Mutating an antibody Fv against an LTXXQ motif family protein

The target was an LTXXQ motif family protein from Telmatospirillum siberiense.

Target sequence: MLSADRAERRIRELHEKLGITQEQEGLWGTVAQTMRDNGKTFETSMADRSARLKDKNLTAVDDLKSFQVIADQHADGLKRLIPAFEELYAAMTPDQQKRADHVFGEHQRHAHMSHM

Starting Fv, numbered sequentially along each chain: VH: EVKLHQSGAELVNPGASVKISCKAPGYGSTLLLAEWVKQRPGHGLEWIGEIRTRSGKTNYNEKFKDKATFTADTSSNTAYMQLSSLTSDDSAVYYCAKGRLYYWGQGTTVTVSS VL: DIELTQSPSSMYASLGERVTITCKASQDINNKLNWFQQKPGKSPKTLIYHATTLMDGVPSRFSGSGSGQDYSLIISSLEFEDMGIYYCLQHYSSPYTFGGGTKLELK

All structures and binding effects described here were computed, not measured.

1. Heavy p.Arg54Trp replaced a CDR-H2 arginine that lay against target Pro83 and formed a salt bridge with Glu86. The predicted effect on binding was strongly favorable, and this mutant became the reference, the design on which further mutations were made. The pose shifted: the tryptophan packed against target Ile82, Phe85 and Phe104, while its backbone hydrogen-bonded to Glu86. CDR-H1 also gained contacts, although light Tyr49 lost a hydrogen bond to the target Asp95 backbone. Covering a hydrophobic patch probably outweighed the lost salt bridge.

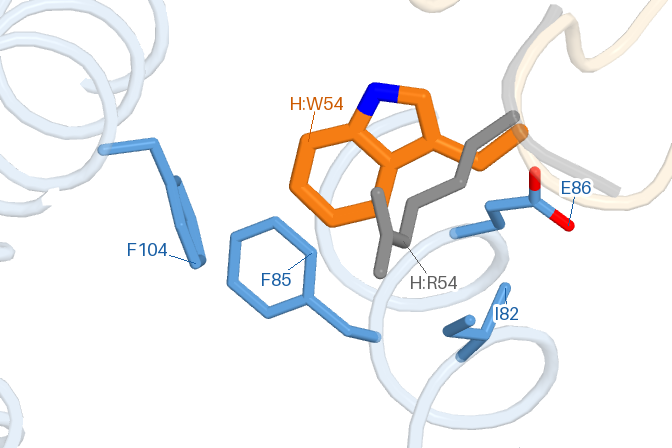
Heavy p.Arg54Trp near target Ile82, Phe85, Glu86 and Phe104, with the old binder laid onto the new pose (old side chain gray, new orange, target blue). Throughout, dashed lines are the polar contacts of just the one model drawn; the text counts only contacts that most of the models share.

2. Heavy p.Arg100Leu changed a CDR-H3 arginine that hydrogen-bonded to the backbone of target Ala90. In predicted binding, it was a large step backward from the reference. No reliable pose emerged. A leucine side chain cannot donate that bond, which may have anchored the loop.

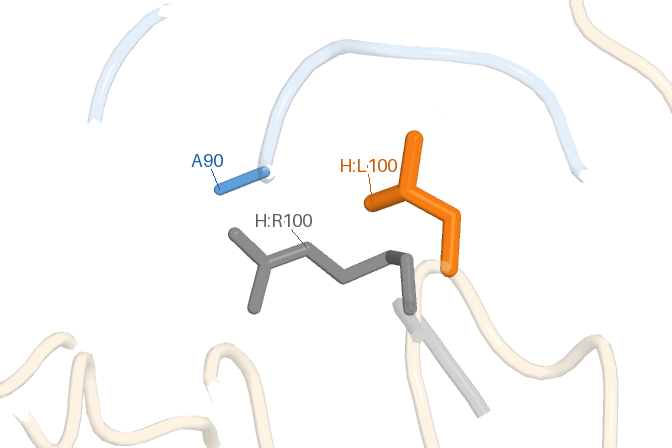
Heavy p.Arg100Leu beside target Ala90.

3. Heavy p.Leu32Ile/light p.Asn30Ser altered a CDR-H1 leucine resting on target Phe85, Glu86 and Tyr89, and a CDR-L1 asparagine grazing target Glu23. The computed verdict was better binding, and both mutations entered the reference. The isoleucine packed only against target Tyr89, and the serine made no lasting contact. These contacts did not explain the gain, and neither mutation was tested alone.

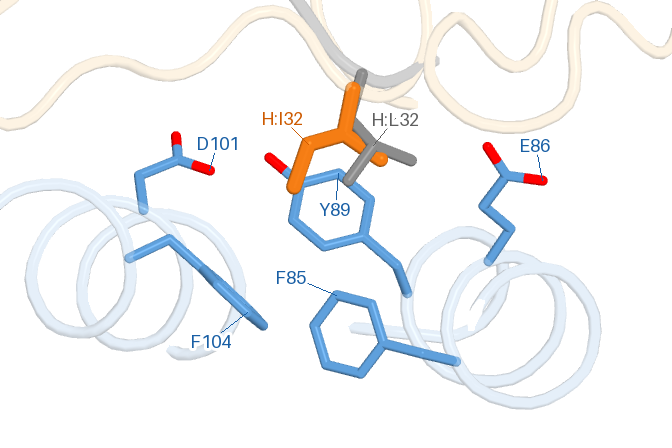
Heavy p.Leu32Ile with target Phe85, Glu86 and Tyr89.

4. Heavy p.Tyr27Asp/p.Lys98Asn replaced a CDR-H1 tyrosine lying against target Arg109 and a CDR-H3 lysine that hydrogen-bonded to target Tyr89 and paired with Asp101. With both introduced, the Fv was predicted to bind much more weakly. The aspartate had no steady partner, and the asparagine only brushed the lysine's former partners. Lost aromatic packing, lost polar bonds or both could have been responsible.

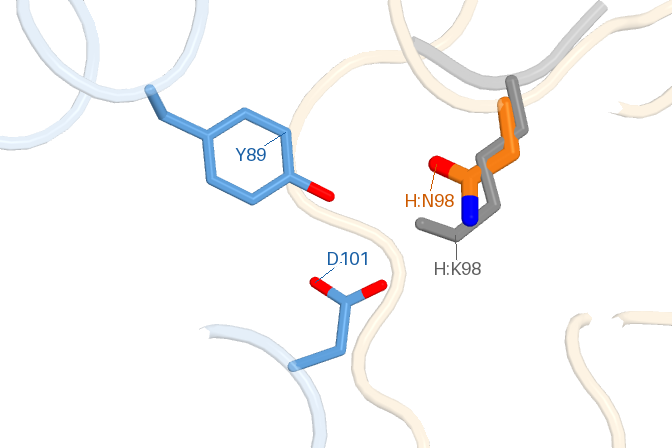
Heavy p.Lys98Asn with target Tyr89 and Asp101.

5. Heavy p.Arg52Ile removed a CDR-H2 arginine that leaned on target Glu86 and formed a salt bridge with Glu87. Its modelled effect on binding was strongly unfavorable. The Fv could not be placed with confidence. The adjacent glutamates probably suited a long, positive side chain better than a branched hydrocarbon.

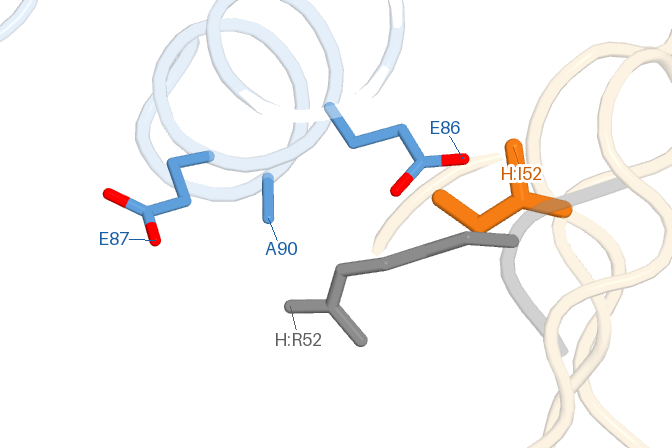
Heavy p.Arg52Ile near target Glu86, Glu87 and Ala90.

6. Heavy p.Lys98Leu changed only the CDR-H3 lysine bonded to target Tyr89 and Asp101. In computed binding, the mutant fell far behind the reference. Leucine made no persistent target contact. Like asparagine in mutant 4, it lacked lysine's charge and reach, suggesting that this site depended on those properties.

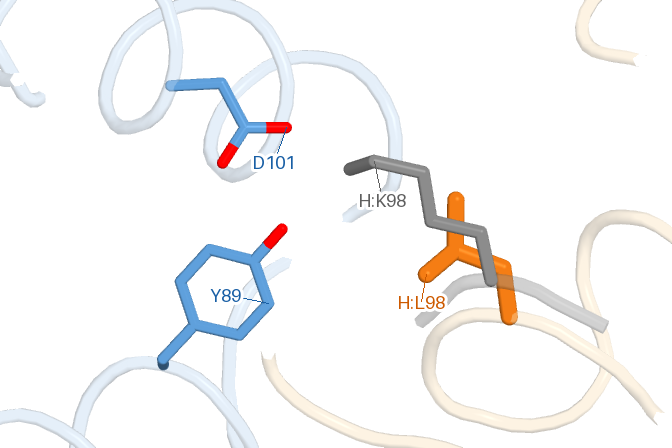
Heavy p.Lys98Leu with target Tyr89 and Asp101.

7. Heavy p.Gly99Arg/light p.Lys32Leu replaced a CDR-H3 glycine skimming target Gln97 and a CDR-L1 lysine salt-bridged to target Glu23. The prediction was much worse binding. No dependable model of the complex resulted. Arginine may have crowded the loop, and leucine could not form the salt bridge, but the two effects were not separated.

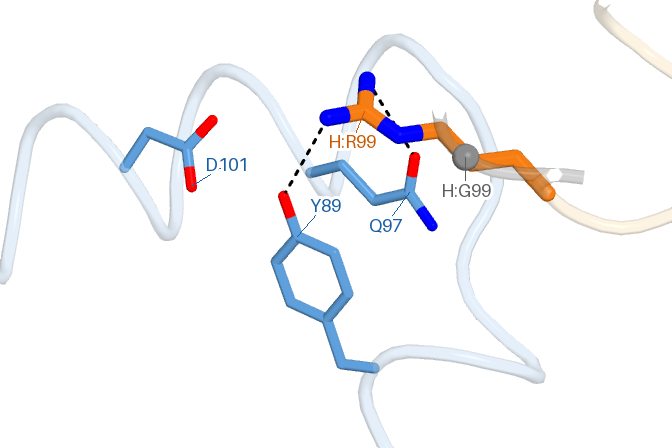
Heavy p.Gly99Arg near target Tyr89, Gln97 and Asp101.

8. Heavy p.Tyr102Phe/light p.Tyr96Phe removed two hydroxyl groups. Heavy Tyr102, in CDR-H3, hydrogen-bonded to the target Met92 backbone and covered Thr93, Pro94 and Gln97; light Tyr96, in CDR-L3, had no regular target partner. The resulting Fv was expected to bind neither more tightly nor more weakly, and the reference stood. Heavy Phe102 lost the bond but kept the packing, suggesting that the ring mattered more than the hydroxyl.

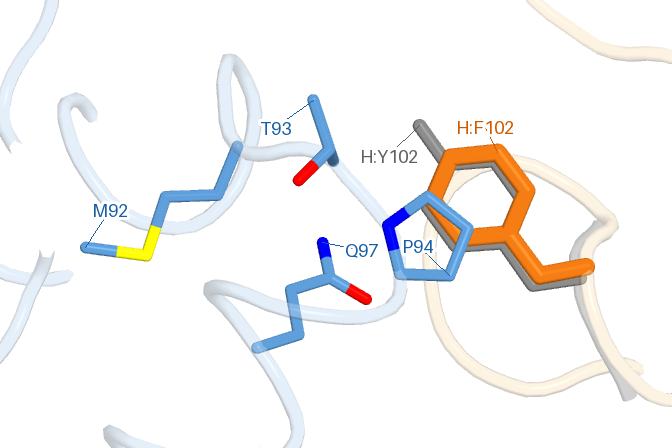
Heavy p.Tyr102Phe with target Met92, Thr93, Pro94 and Gln97.

9. Heavy p.Leu33Tyr enlarged a CDR-H1 residue seated against target Tyr89 and Ala90. The calculated effect on binding was strongly unfavorable. Tyrosine touched the same residues, so the contacts offered no explanation. Its larger, more polar side chain may have fitted the space poorly.

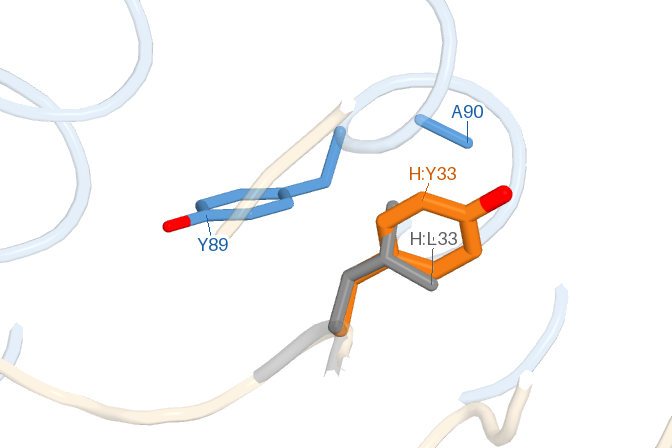
Heavy p.Leu33Tyr beside target Tyr89 and Ala90.

10. Heavy p.Tyr103Met exchanged a CDR-H3 tyrosine that only just reached target Pro94. In predicted binding, this was a step backward. Methionine made no stable contact, and its neighbors' interactions changed. Heavy Arg100 gained a bond to target Gln97, heavy Tyr102 traded target Met92 and Thr93 for Lys98 and Asp101, and heavy Lys98 lost its bond to target Tyr89. The original tyrosine may therefore have helped organize the loop.

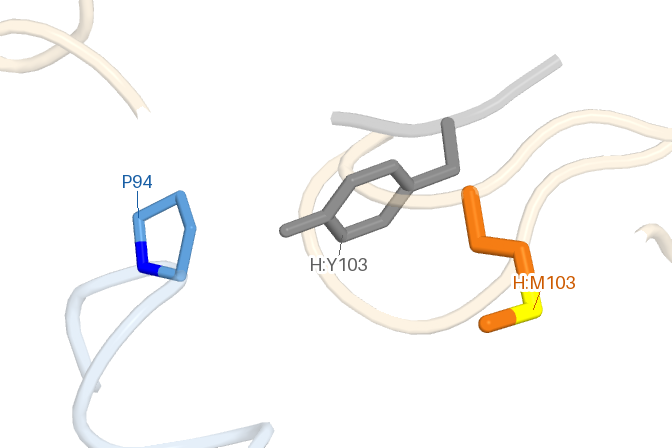
Heavy p.Tyr103Met beside target Pro94.

11. Light p.Asp56Thr removed a CDR-L2 negative charge close to target Asp95. The computed verdict was no appreciable difference, and the mutation was not kept. Threonine made only glancing contact with that target residue. Any repulsion between the two aspartates had probably cost little.

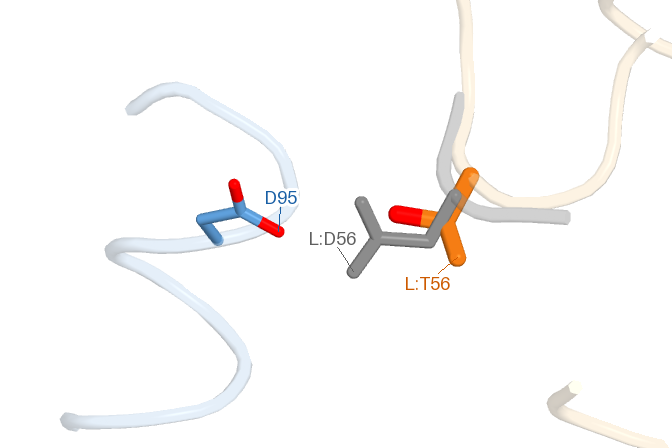
Light p.Asp56Thr beside target Asp95.

12. Heavy p.Thr30Leu replaced a CDR-H1 threonine that rested on target Asp101 and hydrogen-bonded to its backbone. Once it was introduced, the Fv was predicted to bind more tightly and became the reference. Leucine still packed against target Asp101, bonded to it through its own backbone, and also reached target Phe104. It probably extended coverage of the hydrophobic patch occupied by heavy Trp54.

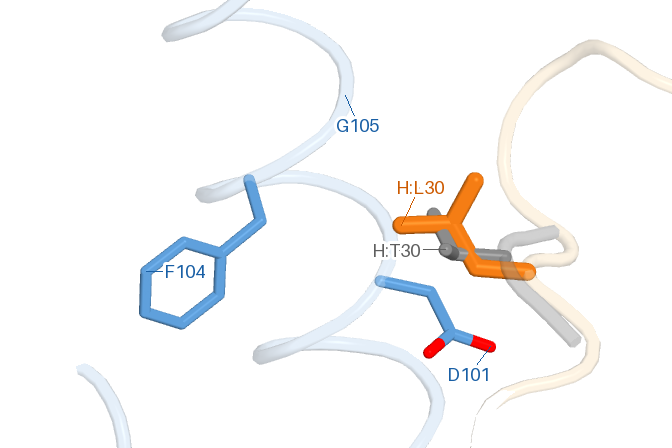
Heavy p.Thr30Leu with target Asp101, Phe104 and Gly105.

13. Heavy p.Leu30Thr/p.Tyr102Phe reverted the leucine touching target Asp101 and Phe104 and removed the hydroxyl from the tyrosine bonded to target Met92. The modelled effect on binding was unfavorable. Threonine retained only its packing against target Asp101, while phenylalanine kept the ring contacts without the bond. Mutants 8 and 12 pointed to the reversion as the likelier cause.

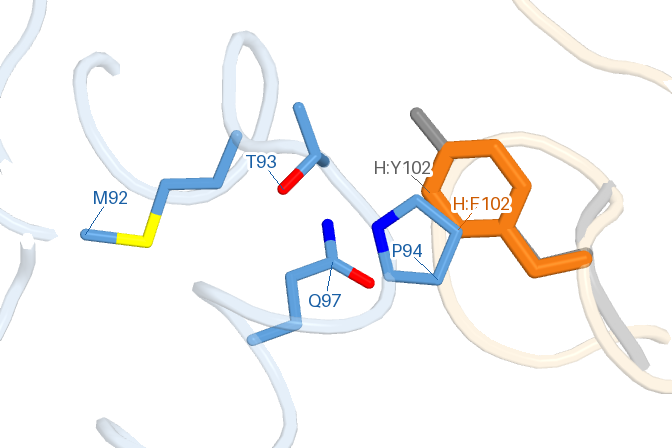
Heavy p.Tyr102Phe near target Met92, Thr93, Pro94 and Gln97.

14. Heavy p.Gly99Ser/light p.Tyr49Ser changed the CDR-H3 glycine bordering target Gln97 and a framework tyrosine lying over target Thr93 and Pro94. In expected binding, the pair was a large setback. The pose was too uncertain to assign contacts. The loop may have required glycine, consistent with mutant 7, but losing the aromatic ring was also a plausible cause.

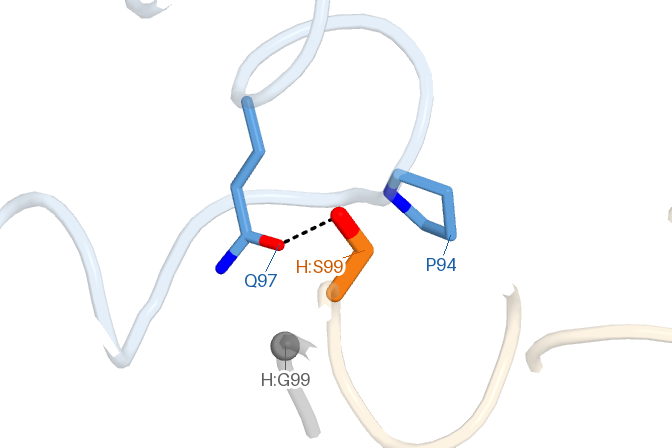
Heavy p.Gly99Ser near target Pro94 and Gln97.

15. Heavy p.Tyr102Gly/light p.Lys32Glu removed the CDR-H3 ring covering target Thr93, Pro94 and Gln97 and reversed the CDR-L1 charge paired with target Glu23. The prediction was far worse binding. Neither new residue engaged the target steadily, although light Tyr49 gained a hydrogen bond to target Asp95. Lost packing and a like charge in place of a salt bridge may both have contributed.

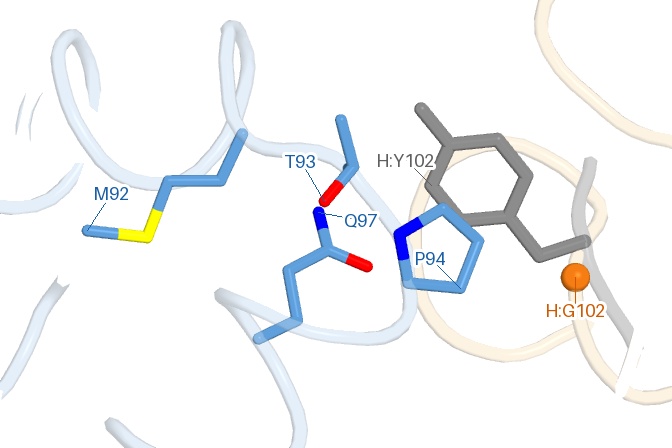
Heavy p.Tyr102Gly with target Met92, Thr93, Pro94 and Gln97.

16. Heavy p.Ser55Lys replaced a CDR-H2 serine whose backbone and side chain both hydrogen-bonded to target Glu86. With lysine in place, the Fv became a weaker predicted binder. Lysine kept the backbone bond and lay against target Pro83, while heavy Thr53 gained a backbone bond to target Glu86. No salt bridge formed, suggesting that the short hydroxyl was better placed than the long, charged side chain.

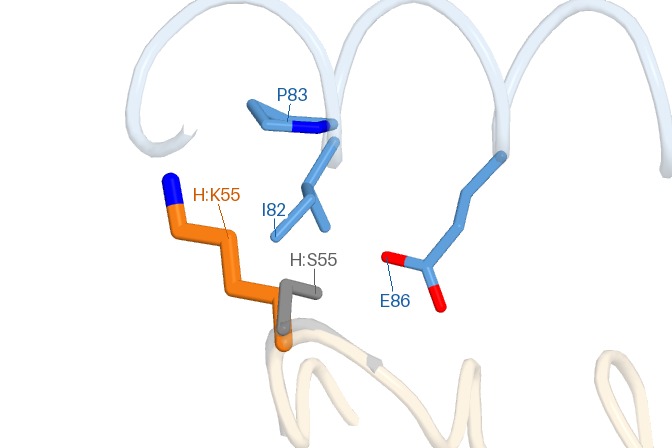
Heavy p.Ser55Lys near target Ile82, Pro83 and Glu86.

17. Heavy p.Gly28Leu added a side chain where CDR-H1 lightly touched target Asp101 and His102. The computed effect on binding was essentially null, and the reference kept glycine. Leucine settled against target His102, a contact perhaps too exposed to contribute much.

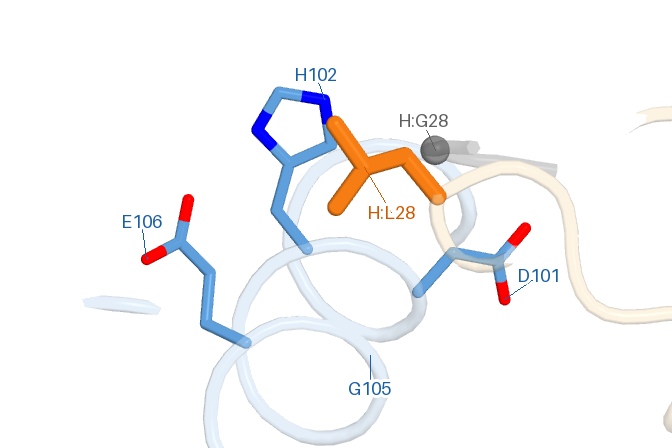
Heavy p.Gly28Leu with target Asp101, His102, Gly105 and Glu106.

18. Heavy p.Leu30His exchanged the CDR-H1 leucine packed against target Asp101 and Phe104. In modelled binding, it fell behind the reference. Histidine preserved the interactions with target Asp101 but missed Phe104, while heavy Arg52 gained packing against target Glu87. As with threonine, the missing hydrophobic contact was the likely weakness.

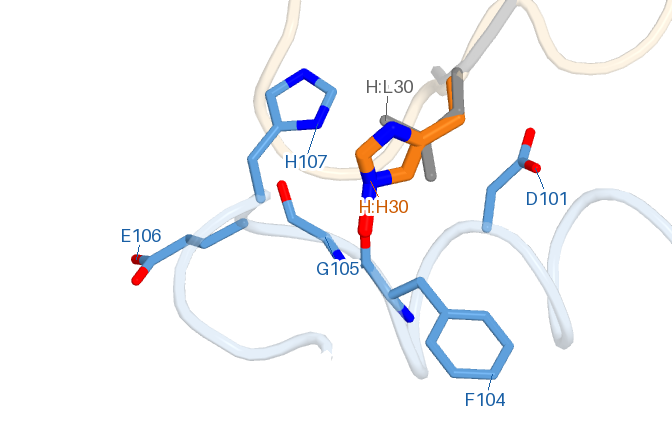
Heavy p.Leu30His near target Asp101, Phe104 and Gly105.

The best design was mutant 12, carrying heavy p.Thr30Leu/p.Leu32Ile/p.Arg54Trp and light p.Asn30Ser. It was predicted to bind far better than the starting Fv, with a confidently modelled interface.

Final sequence: VH: EVKLHQSGAELVNPGASVKISCKAPGYGSLLILAEWVKQRPGHGLEWIGEIRTWSGKTNYNEKFKDKATFTADTSSNTAYMQLSSLTSDDSAVYYCAKGRLYYWGQGTTVTVSS VL: DIELTQSPSSMYASLGERVTITCKASQDISNKLNWFQQKPGKSPKTLIYHATTLMDGVPSRFSGSGSGQDYSLIISSLEFEDMGIYYCLQHYSSPYTFGGGTKLELK

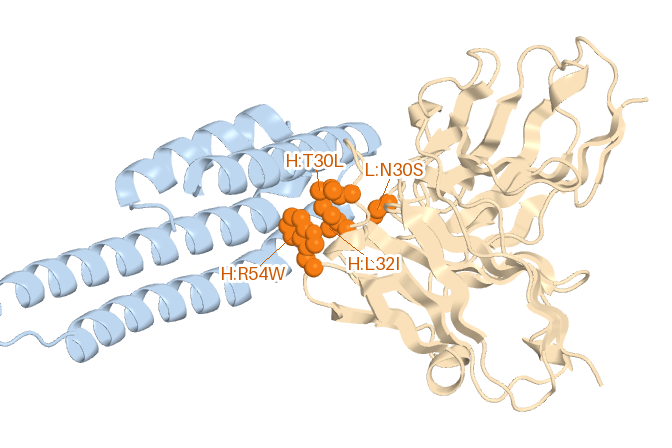
The final complex, with the target pale blue, the Fv pale orange and side chains differing from the start as orange spheres.

Overall, the predictions favored hydrophobic coverage of target Ile82, Phe85 and Phe104, using tryptophan at heavy 54 and leucine at heavy 30. Against target Tyr89, they favored leucine over tyrosine at heavy 33; isoleucine at heavy 32 was supported only together with light Ser30. The preferred polar partners were heavy Arg52 for target Glu87, heavy Ser55 for target Glu86, heavy Lys98 for target Tyr89 and Asp101, and heavy Arg100 for the target Ala90 backbone.

Around target Pro94, the predictions favored keeping heavy Tyr103. Paired mutations gave less certain support to an aromatic ring at heavy 102 and to retaining heavy Gly99, light Tyr49 and light Lys32. The changes to avoid, by these predictions, were aliphatic replacements for the positive charges at heavy 52, 98 and 100, lysine at heavy 55, and polar residues at heavy 30 that lost contact with target Phe104.